# An antibody on the surface of LAMTOR4

The surface covered here belongs to the Ragulator complex protein LAMTOR4 homolog from Dictyostelia. It spans a helix, neighbouring strands and several loops, with hydrophobic side chains bordered by charged ones. The binder is an antibody Fv.

Target: MSAPDILKDFKGSLTIEQDGSISSASGILQESFYNNKEFASTIISMLHDVNKITSSNNQEFKRMTVSFSEQTFIVTAIGTKIYVVVQ

Starting design: VH: EVKLVESGGGLVQPGGSLRLSCATSGFDFSEYLMAWVRQPPGKALEWLAFIPTFFDDPTTDYSASVKGRFTISRDNSQSILYLQMNTLRAEDSATYYCARQNTNIRAFDYWGQGTLVTVSA VL: QVLMTQTPLSLPVSLGDQASISCRSSQSLFGVLGYDLLEWYLQKPGQSPKLLIYKASNRFSGVPDRFSGSGSGTDFTLKISRVEAEDLGVYYCFQTYSVPLTFGGGTKLEIK

Every structure and binding outcome below comes from computation, not measurement. Numbering is sequential along each chain. Antibody residues are marked heavy or light, and unmarked residues belong to the target.

At the start, heavy CDR-H2 lies against Lys8, Phe10, Tyr83 and Val85, while CDR-H3 hydrogen-bonds to the backbone of Phe61 and Gly79. The light chain covers Gln18 and the helix bearing Ile44 and Leu47. Each variant is compared with the reference, the best design so far.

## The strands and the Gln18 loop

Heavy T53W + Q101Y is predicted to bind far worse. Heavy Thr53 in CDR-H2 only grazes Ile78, and heavy Gln101 in CDR-H3 hydrogen-bonds to the Gly79 backbone. Two large rings may be hard to fit here, but the variant has no reliable pose to confirm that.

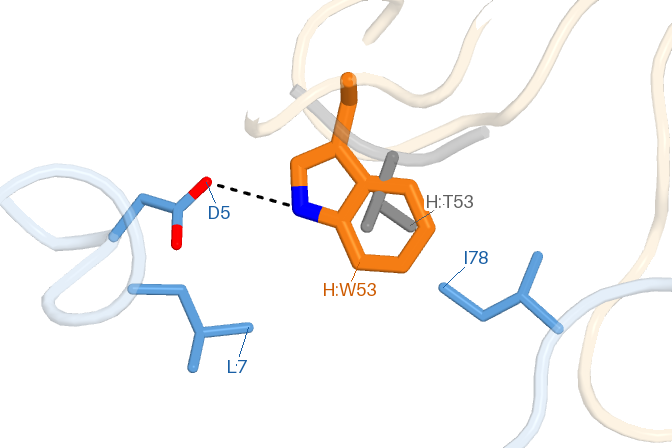
Heavy T53W near Asp5, Leu7 and Ile78, with the old side chain gray, the new one orange and target residues blue. Only one of the repeated predictions is pictured each time, with dashes for its possible hydrogen bonds; the description keeps to bonds found in a majority of the models.

Heavy F54T + D56Y + light V99I ranks worse. Heavy Tyr56 removes a negative charge near Asp9, packs against Ser13 and Tyr83, and hydrogen-bonds to Thr15. However, heavy Thr54 makes no lasting contact, and light Ile99 only brushes Thr80. The pose shifts, losing backbone hydrogen bonds to Phe61 and Gln18, which may outweigh the gains.

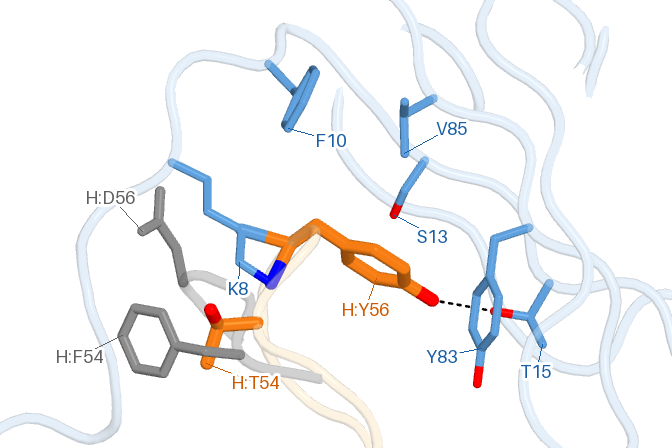
Heavy D56Y + F54T near Lys8, Ser13, Thr15 and Tyr83, with the old binder laid onto the new pose.

With heavy T59I + light Y97H, predicted binding is weaker. Heavy Thr59 has no steady contact to lose, whereas light Tyr97 in CDR-L3 rests on Gln18. A smaller ring might cover that glutamine less well, though the variant's placement is uncertain.

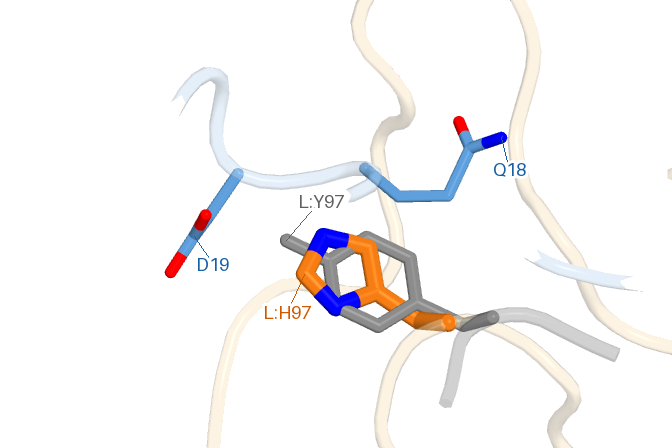
Light Y97H beside Gln18 and Asp19.

Heavy N104Q + light Y97Q is predicted to destabilize the complex greatly, and no dependable pose emerges. Heavy Asn104 in CDR-H3 packs against Glu60 and hydrogen-bonds to the Phe61 backbone. Lengthening it could misplace the amide, just as the light chain gives up its ring on Gln18.

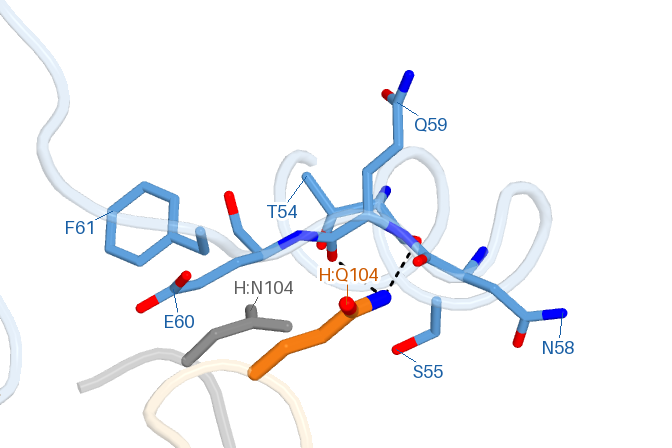
Heavy N104Q near Gln59, Glu60 and Phe61.

Heavy T53N + D56G is predicted to bind better and becomes the reference. Neither new residue holds a target contact. Heavy Gly56 gives up packing on Lys8 but also removes the carboxylate near Asp9, plausibly easing repulsion or freeing the loop. Elsewhere, heavy Glu31 gains a salt bridge to Arg63, while heavy Asn104 loses its bond to Phe61.

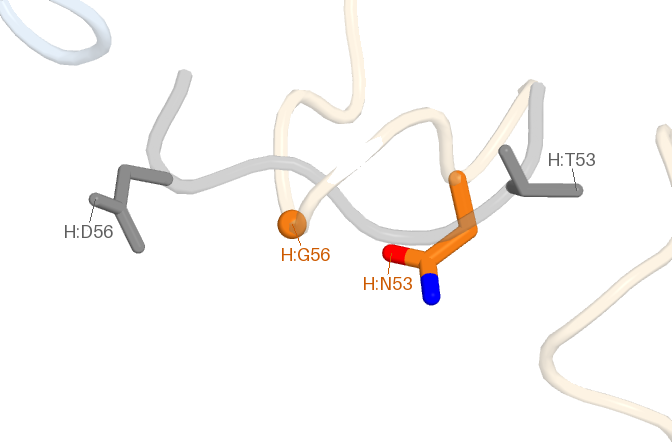
Heavy D56G + T53N, with the old binder laid onto the new pose and no target residue close enough to draw.

## The hydrophobic patches and their edges

Heavy P52L + F55V + light V32E + T96R ranks far worse, with no trustworthy pose. Heavy Pro52 and light Thr96 make only glancing contacts, but heavy Phe55 packs on Phe10, Ile74 and Val85. Light Val32 in CDR-L1 lies against Gln18, Asp19 and Ile44, where a glutamate could be repelled by the aspartate. No single cause can be isolated.

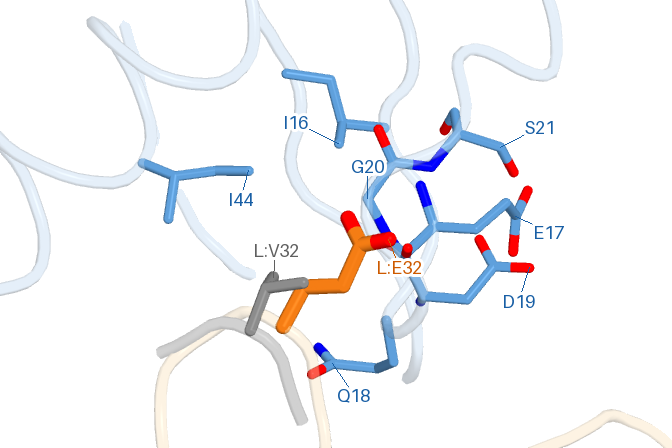
Light V32E near Gln18, Asp19 and Ile44, with the variant laid onto the earlier pose.

Predicted binding is also much weaker for heavy D57S + light Y97S. Heavy Ser57 skims Ile6, much as the aspartate does. Light Ser97 only grazes Gln18 and Thr80, so losing the tyrosine's broad face on Gln18 is the likelier cost.

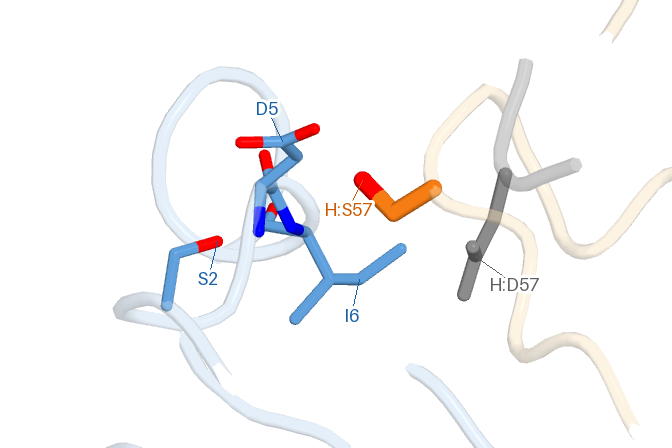
Heavy D57S near Ser2, Asp5 and Ile6.

Heavy L33H + F54I + N102M + N104D is predicted to bind far worse and cannot be placed with confidence. In the reference, heavy Leu33 and heavy Phe54 both cover Ile78, the ring also reaching Thr76, Tyr83 and Val85. Heavy Asn102 and heavy Asn104 lie by Glu60. The variant may both weaken hydrophobic packing and bring acid against acid.

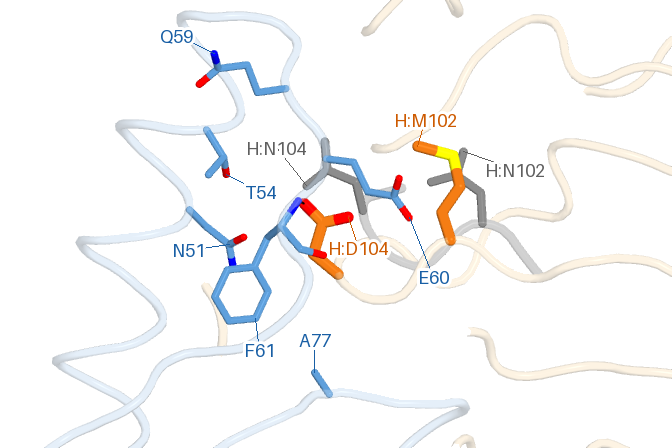
Heavy N104D + N102M near Gln59, Glu60 and Phe61.

Heavy E31D + F55A + D57I ranks worse. The shorter heavy Asp31 in CDR-H1 loses the salt bridge to Arg63, and heavy Ala55 touches Ile6 in place of Phe10, Ile74 and Val85. New packing on Tyr83 from heavy Ile57 and heavy Thr59 apparently does not compensate.

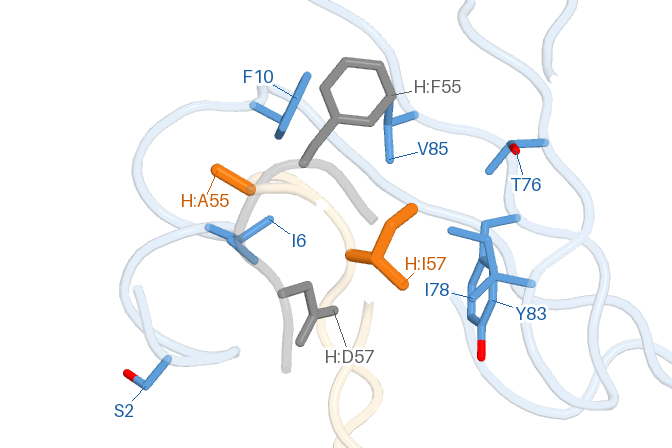
Heavy F55A + D57I near Ile6, Phe10, Tyr83 and Val85.

Heavy T59F + light G34V + Y97Q is predicted to destabilize the complex severely. It adds bulk at heavy Thr59, which has no steady contact, and at light Gly34, which brushes His48. The pose is unresolved, but once again the tyrosine on Gln18 is removed.

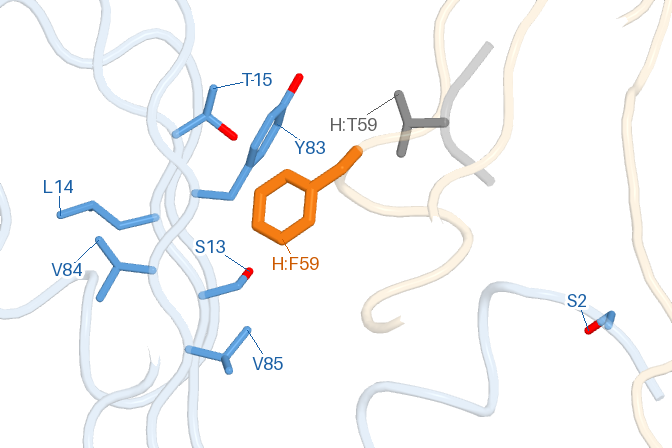
Heavy T59F near Ser13, Thr15, Tyr83 and Val85.

## The Glu60 loop and the N-terminal segment

Heavy D57G + T103R + light L37N is predicted to bind more tightly, and all its replacements carry forward. In CDR-H3, heavy Thr103 only skims the target, whereas heavy Arg103 forms a salt bridge with Glu60 and packs along Lys62, despite the positive charges of Lys62 and Arg63. Light Asn37 turns packing on Gln18 into a hydrogen bond. Heavy Gly57 still just grazes Ile6, while its CDR-H2 neighbours gain contacts with Asp9, Ile78 and Tyr83. Any of these could contribute.

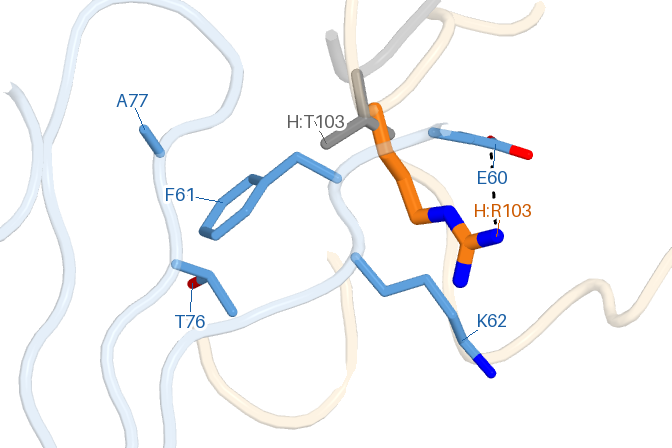
Heavy T103R near Glu60, Phe61 and Lys62.

Heavy Y32S + F55A + I105E ranks worse. Heavy Ser32 loses a faint contact with Glu60, and heavy Glu105, like the isoleucine, has no steady partner. Heavy Ala55 gives up packing on Phe10, Arg63, Ile74 and Thr76 and merely brushes Leu7. The pose shifts, and new hydrogen bonds from heavy Arg103 seem insufficient to offset the losses.

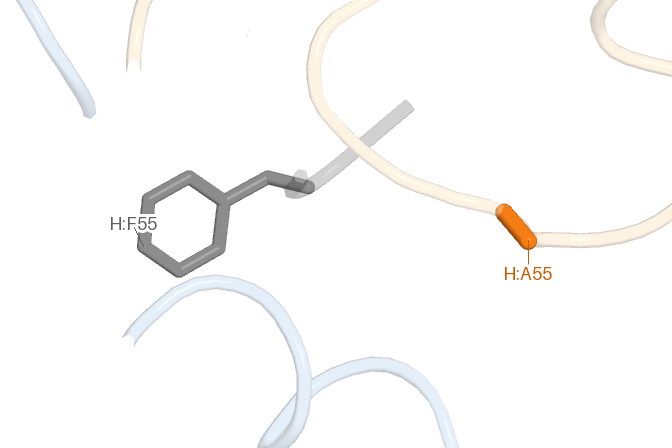
Heavy F55A, with the old binder laid onto the new pose and no target residue within drawing range.

For heavy Y32F + R103K + light G31A + S98F, predicted binding is far worse and the pose is unreliable. Lysine keeps the charge of heavy Arg103, but may not reproduce its reach to Glu60. The other changes remove a hydroxyl near Glu60 and add bulk near Gln18 and Thr80, so the cause stays open.

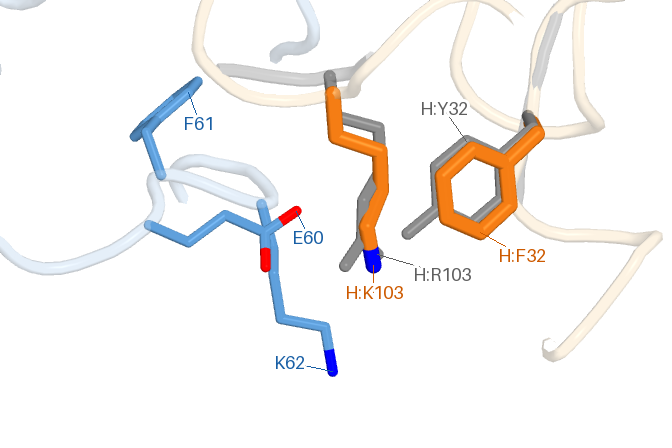
Heavy R103K + Y32F near Glu60, Phe61 and Lys62, with the variant laid onto the earlier pose.

Heavy F55A + P58E + N102H + R106K is predicted to stabilize the complex, making it the new reference. This time heavy Ala55 trades the ring's packing for backbone-to-backbone hydrogen bonds with Pro4 and Ile6, and heavy Phe54 packs on both. Heavy Glu58 gives up the proline's contacts with Met1 and Ser2, but removing proline may let the loop settle differently. That could explain why alanine fares differently here.

In CDR-H3, heavy Lys106 hydrogen-bonds to the backbone of Ala77, where the arginine uses Gly79. Heavy His102 still only grazes Glu60, while heavy Tyr32 gains a hydrogen bond to it.

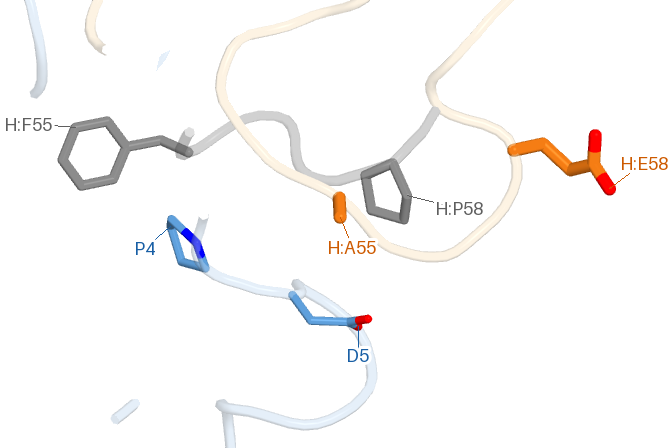
Heavy F55A + P58E near Pro4 and Asp5, with the old binder laid onto the new pose.

Heavy Y32S + light F60A is predicted to bind more weakly. Light position 60 has no steady contact either way. Heavy Ser32 loses the hydrogen bond to Glu60 and only brushes Ile78, suggesting that the hydroxyl needs tyrosine's reach.

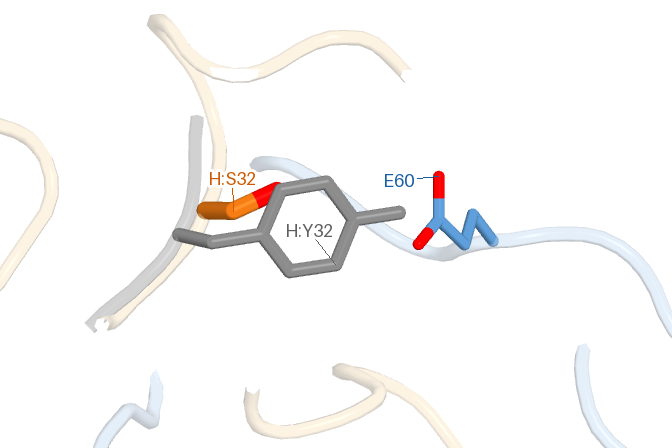
Heavy Y32S beside Glu60.

Heavy A55Y + G56Y ranks worse. Heavy Tyr56 hydrogen-bonds to Arg63 and packs on Ile74, Thr76 and Ile78. But heavy Tyr55, though touching Ile6, loses the backbone pairing, and heavy Phe54 comes off Ile6, Ile78 and Tyr83. The new rings appear to displace more useful contacts than they add.

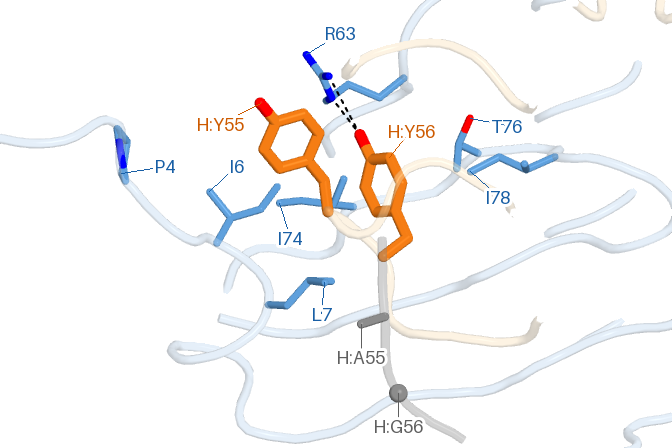
Heavy G56Y + A55Y near Ile6, Arg63, Ile74 and Ile78, with the old binder laid onto the new pose.

## The whole interface

The best design carries heavy T53N + F55A + D56G + D57G + P58E + N102H + T103R + R106K + light L37N. It is predicted to bind far better than the start, with moderate confidence in the modelled interface.

Final design: VH: EVKLVESGGGLVQPGGSLRLSCATSGFDFSEYLMAWVRQPPGKALEWLAFIPNFAGGETTDYSASVKGRFTISRDNSQSILYLQMNTLRAEDSATYYCARQHRNIKAFDYWGQGTLVTVSA VL: QVLMTQTPLSLPVSLGDQASISCRSSQSLFGVLGYDNLEWYLQKPGQSPKLLIYKASNRFSGVPDRFSGSGSGTDFTLKISRVEAEDLGVYYCFQTYSVPLTFGGGTKLEIK

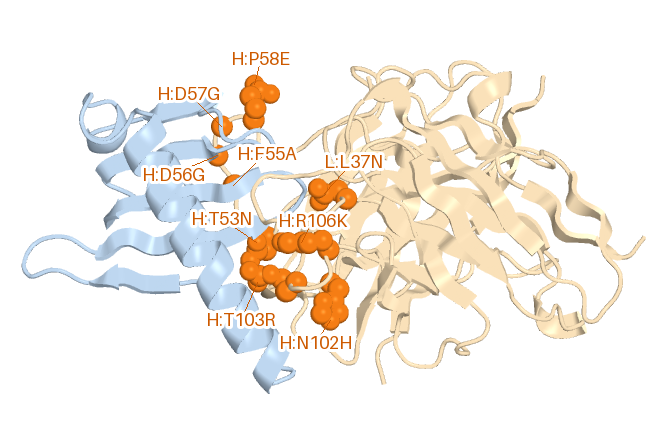
The final complex, with the target pale blue, the binder pale orange and side chains that differ from the start as orange spheres.

Because replacements always come in groups, these preferences are inferences. The predictions favor hydrophobic cover for Ile78 and Tyr83, supplied by heavy Phe54 with help from heavy Leu33 on Ile78. They favor small residues at heavy 55 to 57, with heavy Ala55 pairing with the N-terminal backbone, although alanine succeeds only alongside heavy P58E + N102H + R106K.

The charged loop suits long polar side chains: heavy Tyr32 and heavy Arg103 at Glu60, and heavy Glu31 at Arg63. Heavy Gln101, heavy Asn104 and heavy Lys106 supply hydrogen bonds to nearby target backbone. Light Val32 and light Leu33 provide nonpolar cover for the helix, and light Tyr97 rests on Gln18.

The predictions argue against replacing that tyrosine, since every variant that does so ranks worse. They also discourage shrinking heavy Phe54 or heavy Tyr32, placing acids beside Asp9, Asp19 or Glu60, and crowding CDR-H2 with extra rings.